# Side chains at an antibody interface with a DUF4783 protein

A tyrosine stands on one strand of the target, a DUF4783 domain-containing protein, offering a binder both an aromatic ring and a hydroxyl group. Hydrophobic side chains and several acidic residues share the site.

Target sequence: MRTNKWIAVVVLAFIYGGAMAQTEIFAPIKDAIKANNAKEAIKHFNQSVDINIEGDVNNYSKAQAEFVLADFFKKHPASDFSIIHAGASENALMFYAICKYTSGGSSYSVLMRVKESAKKYYVHEISFIKE

Starting antibody Fv: VH: DVQLVESGGGLVQPGGSLRLSCTVSGISVSSLLSTWVRQAPGKGLEYIGYIFNRRNIDYADSVKGRFTISKDTSKNTVYLQMNSLRAEDTAVYYCARIKITTMGIDLWGQGTLVTVSS VL: DIQMTQSPSTLSASVGDRVTITCQSSQNFGNNKFLSWYQQKPGKAPKLLIYWASKLESGVPSRFSGSGSGTEFTLTISSLQPDDFATYYCAGGDFLPPGTFGQGTKLEIK

Predicted structure:
Amino acid sequence: MRTNKWIAVVVLAFIYGGAMAQTEIFAPIKDAIKANNAKEAIKHFNQSVDINIEGDVNNYSKAQAEFVLADFFKKHPASDFSIIHAGASENALMFYAICKYTSGGSSYSVLMRVKESAKKYYVHEISFIKE
Amino acid sequence: DVQLVESGGGLVQPGGSLRLSCTVSGISVSSLLSTWVRQAPGKGLEYIGYIFNRRNIDYADSVKGRFTISKDTSKNTVYLQMNSLRAEDTAVYYCARIKITTMGIDLWGQGTLVTVSS
Amino acid sequence: DIQMTQSPSTLSASVGDRVTITCQSSQNFGNNKFLSWYQQKPGKAPKLLIYWASKLESGVPSRFSGSGSGTEFTLTISSLQPDDFATYYCAGGDFLPPGTFGQGTKLEIK
């Protein structure tokens, strides 16, 4: 059984790909947001992204998104950011995360939607809804 | 307390149109992840669609192209516009909230009856 | 196009009985646990009981529990009370529950 270890690795990765893909998608974004690092966070954003701040939704370029996130982080510095639940659509075309963002005594529910493009995953939508 | 109150139900002829209103109190409609669910007499529950915001809306296949969900922030109201109505659209229509942290429908209005009959 | 099939359609039971209702999905939810259970009494709106297949909604008695994953899910009432006679619906979907409701299970007093 030595014809190709790479084939065996690919098969095993496919079997576990869902859980690995979700971790690979959301862990870096989670770390960036928790650190209030807008520049790092937008590295995972689509070139066009919907950002919803407390019901005020707009479509931004990636560059504009950096300023919008930086402004939110300045006004509401994170004391914590964690993923409550993450998953994939039934056809695996979209991934999502439900998160909790805390800033002092305030909490926000954060929803992220991620889509695949050219074998990479990009945030198309992020919403911050005060709890 | 958050409350959802439906209105605008009534009798309408096949092929007609009707707009249902869901008046929201206790929370801004801008922050509401809202859904419509209907129940035909003696039947089960049927999902209609949801609206989170003007860029995040979806519908069940049975109503897609005929029904539209929208929000009016100045009136703190969610609307269900129903066009090309059919007899099978006869139901009680509920406005409801999907709670973001659980994705469960944790708050329901009392419903409004729509009867589609010639 | 997810279909949710509940069984049984009607269940007769006595106060104090253990009752189990099953919901089967036409598609595997994988790690997605957006499966909810609702209780509805005649003339009233539904009430959320269980979310994420197994999490009890606030204010719901602990005699209610949910379990399951993938394609098969159950609602259990450990000791049936008079207030529990109602119709029960599962609802499941992808990101936004409910994508589809089961047809309902009417729980009647024996």
């Amino acid at each position: 059984m030595r014809t190709n270890k790479w084939i065996a690795v690919v098969v095993l990765a496919f079997i576990y790909g869902g859980a690995m893909a979700q971790t690979e998608i959301f862990a870096p974004i989670k770390d960036a947001i928790k650190a209030n690092n807008a520049k790092e966070a937008i590295k995972h954003f689509n070139q066009s992204v919907d950002i919803n701040i407390e019901g005020d939704v707009n479509n931004y370029s990636k560059a504009q998104a950096e300023f919008v996130l930086a402004d939110f982080f300045k006004k509401h510095p994170a004391s914590d950011f964690s993923i409550i639940h993450a998953g994939a659509s039934e056809n695996a075309l979209m991934f999502y995360a439900i998160c909790k963002y805390t800033s002092g005594g305030s909490s926000y529910s954060v929803l992220m939607r991620v889509k695949e493009s050219a074998k990479k995953y990009y945030v198309h939508e992020i919403s911050f809804i005060k709890e | 307390d958050v409350q959802l109150v439906e209105s605008g139900g009534g009798l309408v002829q096949p092929g007609g149109s009707l707009r249902l209103s869901c008046t929201v109190s206790g929370i801004s409609v801008s922050s509401l992840l809202s859904t419509w669910v209907r129940q035909a007499p003696g039947k089960g529950l049927e999902y209609i669609g949801y609206i989170f915001n003007r860029r995040n809306i979806d519908y069940a296949d049975s109503v897609k192209g005929r029904f539209t969900i929208s929000k009016d922030t100045s009136k703190n109201t969610v609307y269900l516009q129903m066009n090309s109505l059919r007899a099978e659209d006869t139901a009680v229509y509920y406005c409801a909230r999907i709670k973001i942290t659980t994705m469960g429908i944790d708050l329901w209005g009392q419903g409004t009856l729509v009867t589609v009959s010639s | 196009d997810i279909q949710m099939t509940q069984s049984p359609s009607t269940l007769s039971a006595s106060v104090g009985d253990r009752v189990t209702i099953t919901c089967q999905s036409s598609q595997n939810f994988g790690n997605n646990k957006f499966l909810s259970w609702y209780q509805q009494k005649p003339g009233k709106a539904p009430k959320l009981l269980i979310y994420w297949a197994s999490k009890l909604e606030s204010g719901v008695p602990s005699r209610f529990s949910g379990s399951g994953s993938g394609t098969e899910f159950t609602l259990t009432i450990s000791s049936l009370q008079p207030d529990d006679f109602a119709t029960y619906y599962c609802a499941g979907g992808d990101f936004l529950p409910p994508g589809t409701f089961g047809q309902g299970t009417k729980l009647e007093i024996k």

Every structure and binding outcome here is computed rather than measured. The prefixes H: and L: mark the binder's heavy and light chains, and unprefixed residues belong to the target. Numbering is sequential along each chain and follows no antibody scheme.

## Design 1

H:Ser31, in CDR-H1, only grazes Ile129. What does H:Ser31Gly do to the starting design?

Prediction: The modelled interaction gets stronger, and this becomes the running best. H:Gly31 lies lightly against Glu54, Gly55 and Ile129, while H:Ser30 gains a hydrogen bond to the Glu54 backbone. Removing the serine side chain may let the two loops settle together.

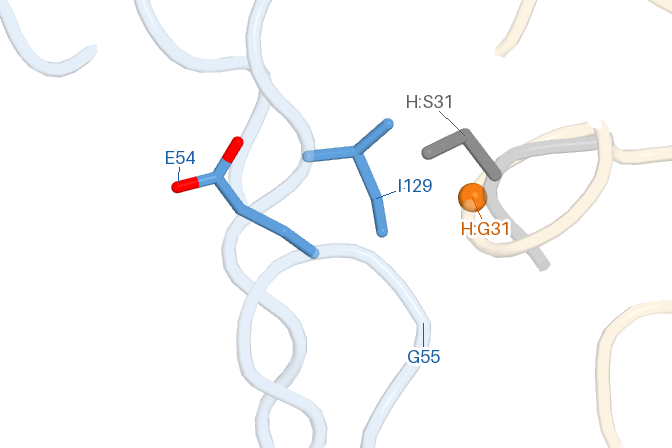
H:Ser31Gly near Glu54, Gly55 and Ile129, with the old side chain gray, the new orange and the target's residues blue. Throughout, dashed lines are the polar contacts of just the one model drawn; the text goes by what most predictions agree on, which may be fewer bonds.

## Design 2

In CDR-H3, H:Ile100 rests against Ser109 and Ile129, and H:Thr101 against Ile84. How do H:Ile100Ala and H:Thr101Pro fare together?

Prediction: The pair scores far below the running best. No reliable binding pose emerges, so the new contacts are unknown. Alanine removes hydrophobic bulk and proline restricts the backbone, and either could be responsible.

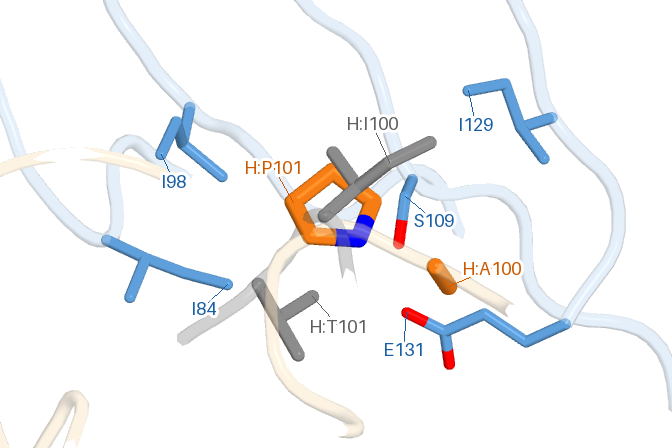
H:Ile100Ala and H:Thr101Pro among Ile84, Ser109, Ile129 and Glu131.

## Design 3

H:Arg55 in CDR-H2 forms a salt bridge with Asp50 and touches Val57. L:Phe95 in CDR-L3 sits against Met94, Tyr96, Leu111 and Arg113. What follows from H:Arg55Ser with L:Phe95Trp?

Prediction: This is a much poorer predicted binder, and its placement on the target is uncertain. Serine cannot replace the salt bridge, and tryptophan may crowd its neighbours, but the two effects cannot be separated.

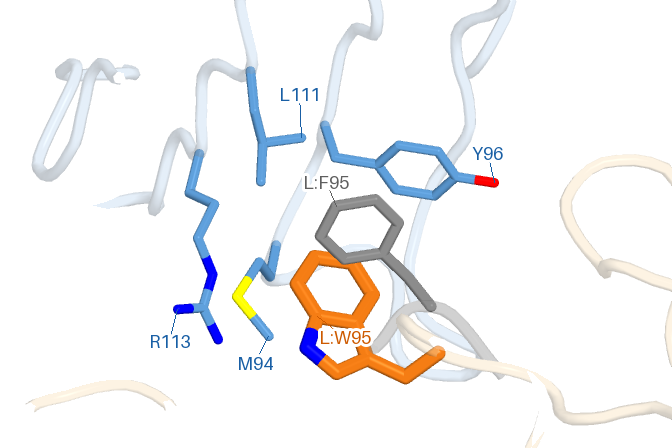
L:Phe95Trp beside Met94, Tyr96, Leu111 and Arg113.

## Design 4

H:Gly31 makes only glancing contact with Glu54, Gly55 and Ile129. How does H:Gly31Phe compare?

Prediction: It is far inferior by the score. The ring reaches Glu54, Ile129 and Lys130, but H:Ser30 loses its hydrogen bond to Glu54. So large a side chain probably displaces the loop, at a cost the added contacts do not repay.

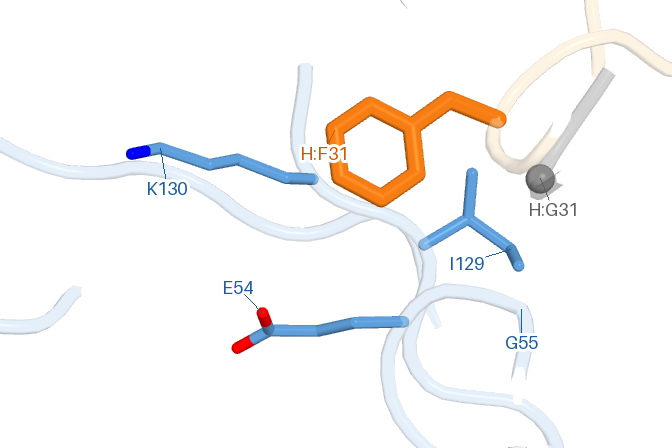
H:Gly31Phe with Glu54, Gly55, Ile129 and Lys130.

## Design 5

H:Thr101 leans on Ile84, and L:Leu96 in CDR-L3 brushes Leu111. What is the effect of H:Thr101Phe plus L:Leu96Gly?

Prediction: The combination is expected to hurt badly. The complex is too uncertain to read contacts from. The ring may not fit beside Ile84, or glycine may loosen CDR-L3.

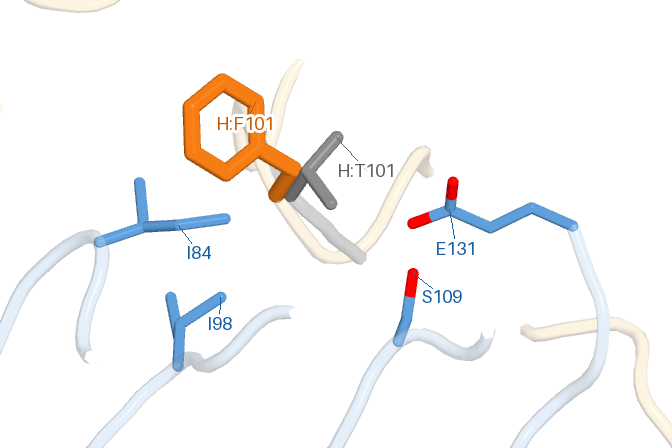
H:Thr101Phe laid onto the earlier design's pose, near Ile84, Ile98, Ser109 and Glu131.

## Design 6

H:Ile100 contacts Ser109 and Ile129, while L:Gln27 in CDR-L1 lies against Glu90. Where does a design with H:Ile100Val and L:Gln27Val stand?

Prediction: It scores below the running best. H:Val100 keeps Ser109 but trades Ile129 for Leu111. L:Val27 has no lasting target contact, and L:Asp94 no longer rests against Glu90. Both substitutions shorten a side chain, so lost reach at either position could explain the decline.

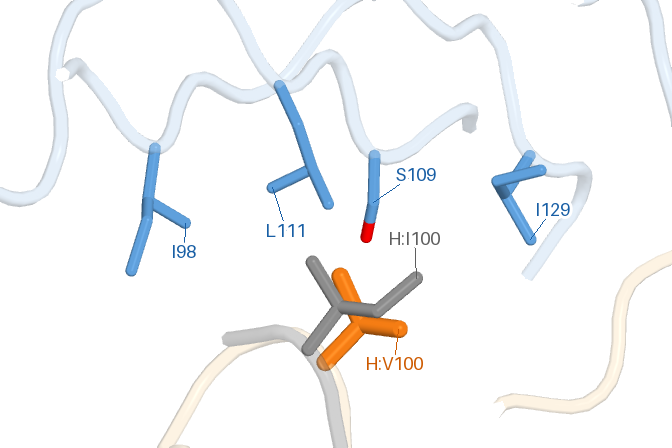
H:Ile100Val among Ile98, Ser109, Leu111 and Ile129.

## Design 7

H:Ser30 hydrogen-bonds to the Glu54 backbone, and H:Arg55 pairs with Asp50 alongside Val57. What happens with H:Ser30Phe and H:Arg55Asn?

Prediction: The modelled interaction gets much weaker, with no dependable pose. As in design 3, a large loss accompanies removal of H:Arg55. That suggests its salt bridge matters, although neither design isolates it.

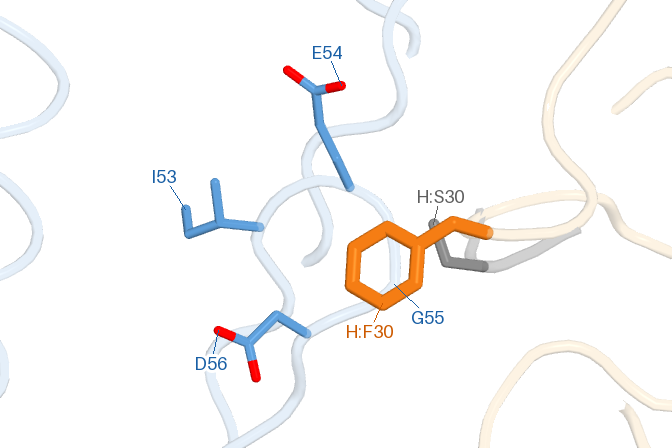
H:Ser30Phe beside Ile53, Glu54, Gly55 and Asp56.

## Design 8

H:Arg54 in CDR-H2 lies along Val57, hydrogen-bonding to that residue's backbone and to Asn58. How does H:Arg54Asn fare?

Prediction: The result is a far poorer predicted binder. H:Asn54 makes no persistent target contact, and L:Asp94 loses its packing against Ser89 and Glu90. Asparagine can also donate hydrogen bonds, but it is probably too short to reach this strand.

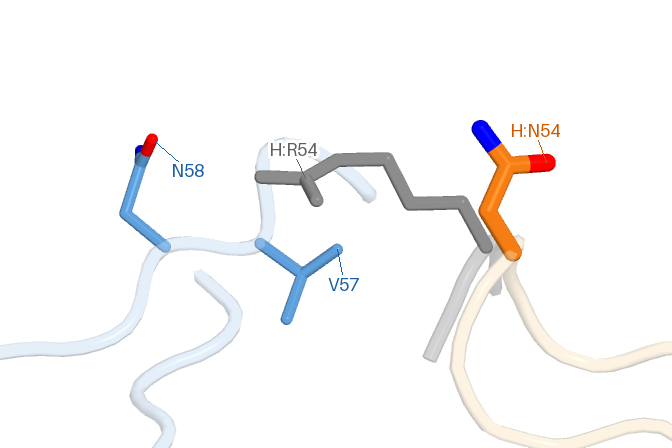
H:Arg54Asn with Val57 and Asn58.

## Design 9

H:Ser30 bonds to the Glu54 backbone, and L:Phe29 in CDR-L1 just reaches Glu90. What comes of H:Ser30Met with L:Phe29Tyr?

Prediction: The design scores about level with the running best and is not kept. H:Met30 exchanges the hydrogen bond for packing against Gly55 and Asp56, while L:Tyr29 still only grazes Glu90. L:Trp52 loses contact with Ile84, and L:Asp94 loses both a hydrogen bond and a like-charge approach to Glu90. Gains and losses may cancel.

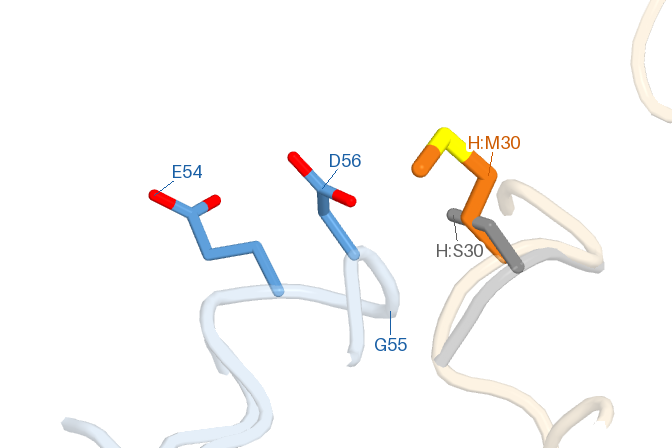
H:Ser30Met near Glu54, Gly55 and Asp56.

## Design 10

L:Asn32 in CDR-L1 hydrogen-bonds to Tyr96 and the Ala88 backbone. What does L:Asn32Met change?

Prediction: The modelled interaction is essentially unchanged, and the running best stays. Methionine finds no steady partner, L:Asp94 stops packing against Glu90, and the H:Ser30 bond to Glu54 disappears. These hydrogen bonds seem dispensable, perhaps because water can replace them. The H:Ser30 bond alone is therefore unlikely to explain designs 1 and 4.

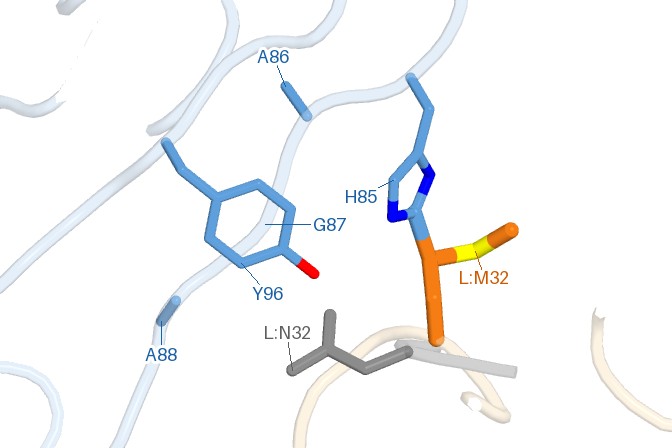
L:Asn32Met beside His85, Gly87, Ala88 and Tyr96.

## Design 11

H:Phe52 in CDR-H2 covers Ser127 and Ile129. H:Phe52Tyr adds a hydroxyl to its ring. What is the result?

Prediction: The substitution is expected to hurt greatly. The binder cannot be placed with confidence, so contacts offer no explanation. One possibility is that this snug spot accommodates an extra polar group poorly.

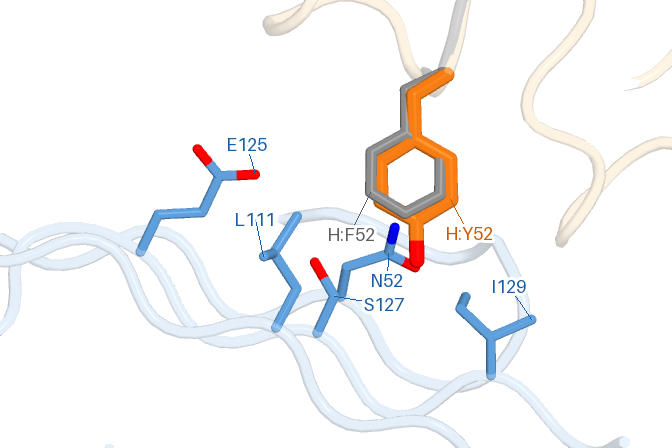
H:Phe52Tyr laid onto the earlier design's pose, near the target's Asn52, Leu111, Glu125, Ser127 and Ile129.

## Design 12

H:Asn56 in CDR-H2 hydrogen-bonds to Glu125, and L:Phe34 in CDR-L1 rests on His85 and Tyr96. How do H:Asn56Arg and L:Phe34Glu perform together?

Prediction: This design is superior by the score, and both substitutions join H:Gly31 in the running best. H:Arg56 forms a salt bridge with Glu125, though it also lies against the like-charged Arg113. L:Glu34 only skims Tyr96, while L:Trp52 gains contact with Ile98 and L:Asp94 bonds to Ser89. The salt bridge is a plausible source of the gain, but neither substitution is tested alone.

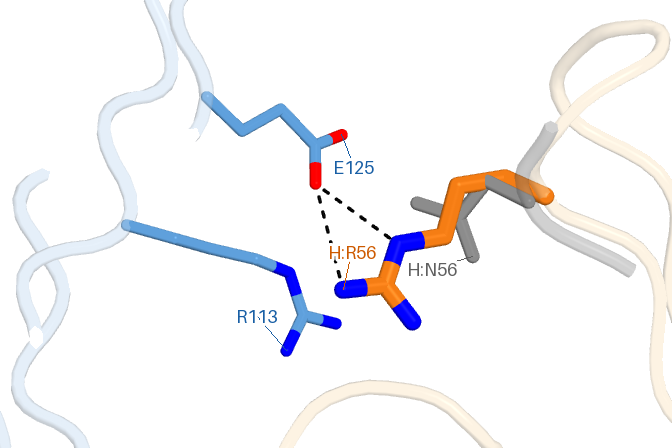
H:Asn56Arg with Arg113 and Glu125.

## Design 13

H:Thr101 now sits loosely among Ile84, Ile98, Ser109 and Glu131. What does H:Thr101Ile do?

Prediction: Predicted binding stays about the same, so threonine remains. Isoleucine presses against Ile84 and Ser109, and L:Glu34 gains packing and a hydrogen bond with Tyr96. The contacts do not explain why this brings no benefit.

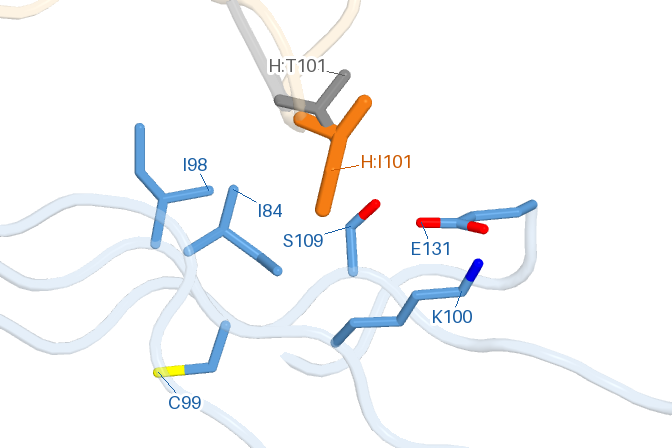
H:Thr101Ile among Ile84, Ile98, Ser109 and Glu131.

## Design 14

H:Gly31 lightly touches Glu54, Gly55 and Ile129, as H:Thr101 does Ile84, Ile98, Ser109 and Glu131. What follows from H:Gly31Pro with H:Thr101Ser?

Prediction: This is a better predicted binder and becomes the running best. H:Pro31 nestles against Glu54 and Ile129. The backbones of H:Ile100 and H:Ser101 hydrogen-bond to Glu131, and H:Lys99 and H:Ile100 pack against it. Meanwhile L:Asp94 lets go of Ser89, and L:Phe95 of Leu111.

Proline may supply contact without the bulk of phenylalanine, and serine may let CDR-H3 present its backbone to the acidic Glu131. Either or both could account for the gain.

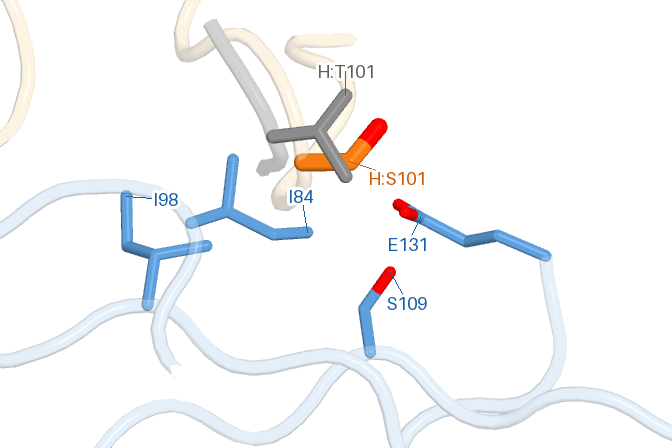
H:Thr101Ser near Ile84, Ile98, Ser109 and Glu131.

## Design 15

L:Phe95 now contacts the target's Ala88, Ser89, Met94, Phe95 and Tyr96. How does L:Phe95Ser compare?

Prediction: It roughly ties with the running best and is not adopted. Serine retains only a faint contact with Ser89, but L:Asp94 gains packing there and hydrogen bonds to the Glu90 backbone. This rearrangement may compensate for the missing ring.

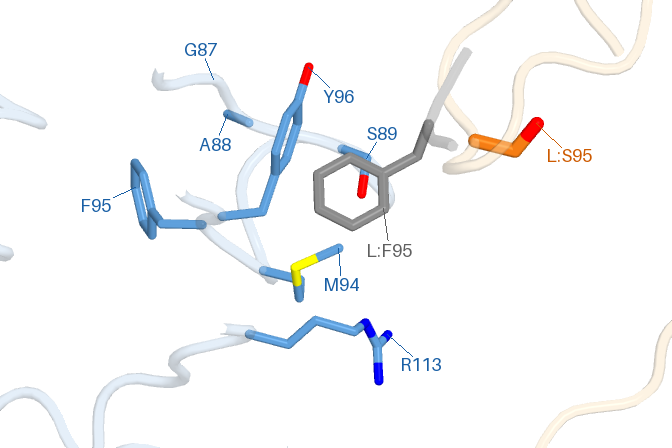
L:Phe95Ser beside the target's Ala88, Ser89, Met94, Phe95 and Tyr96.

## Design 16

H:Ser30 now grazes Glu54, Gly55 and Asp56, and H:Phe52 still covers Ser127 and Ile129. What happens when H:Ser30Gly accompanies H:Phe52Tyr?

Prediction: The modelled interaction gets weaker. H:Gly30 brushes Gly55, while H:Tyr52 touches and hydrogen-bonds to Ser127 but leaves Ile129. Light-chain contacts shift too, with L:Trp52 moving from Ile98 to Ile84. Given design 11, tyrosine is the likelier cause, its new bond perhaps failing to repay the lost hydrophobic packing.

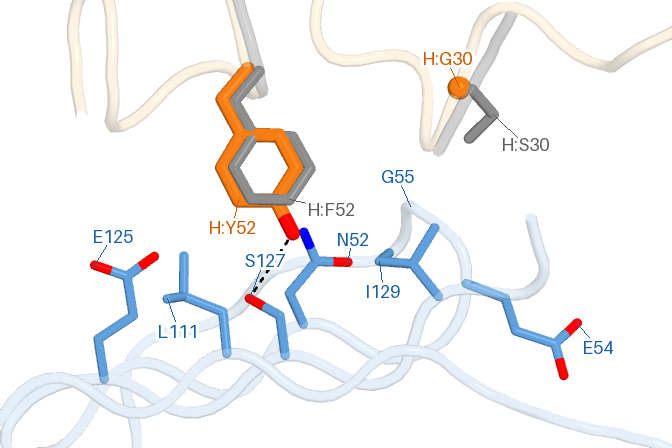
H:Phe52Tyr and H:Ser30Gly with Glu54, Gly55, Ser127 and Ile129.

## What the target wants

Design 14 is the overall best, scoring far above the start with a confidently predicted interface. Relative to the start, it carries H:Ser31Pro, H:Asn56Arg, H:Thr101Ser and L:Phe34Glu.

Final sequence: VH: DVQLVESGGGLVQPGGSLRLSCTVSGISVSPLLSTWVRQAPGKGLEYIGYIFNRRRIDYADSVKGRFTISKDTSKNTVYLQMNSLRAEDTAVYYCARIKISTMGIDLWGQGTLVTVSS VL: DIQMTQSPSTLSASVGDRVTITCQSSQNFGNNKELSWYQQKPGKAPKLLIYWASKLESGVPSRFSGSGSGTEFTLTISSLQPDDFATYYCAGGDFLPPGTFGQGTKLEIK

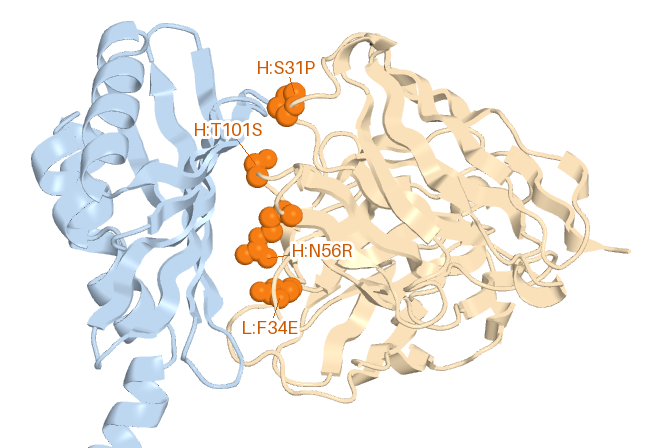
The whole final complex, with the target pale blue, the binder pale orange and the side chains that differ from the start as orange spheres.

The predictions favor an interface anchored by CDR-H2. The clearest evidence supports the long hydrogen-bond donor H:Arg54 at Val57 and Asn58, and the nonpolar ring of H:Phe52 over Ser127 and Ile129. Paired substitutions suggest, less directly, keeping H:Arg55 opposite Asp50, H:Arg56 opposite Glu125 and the hydrophobic H:Ile100 against Ile129.

They also favor a compact glycine or proline at H:31. The best design has serine at H:101 with its backbone bonded to Glu131, while isoleucine there offers nothing over threonine. The light chain around Tyr96 appears more tolerant, since L:Asn32Met and L:Phe95Ser each change little.

The predictions argue against a bulky ring at H:31, tyrosine at H:52 and a short side chain at H:54. More tentatively, they discourage removing the charge at H:55, trimming H:Ile100, or placing proline or phenylalanine at H:101.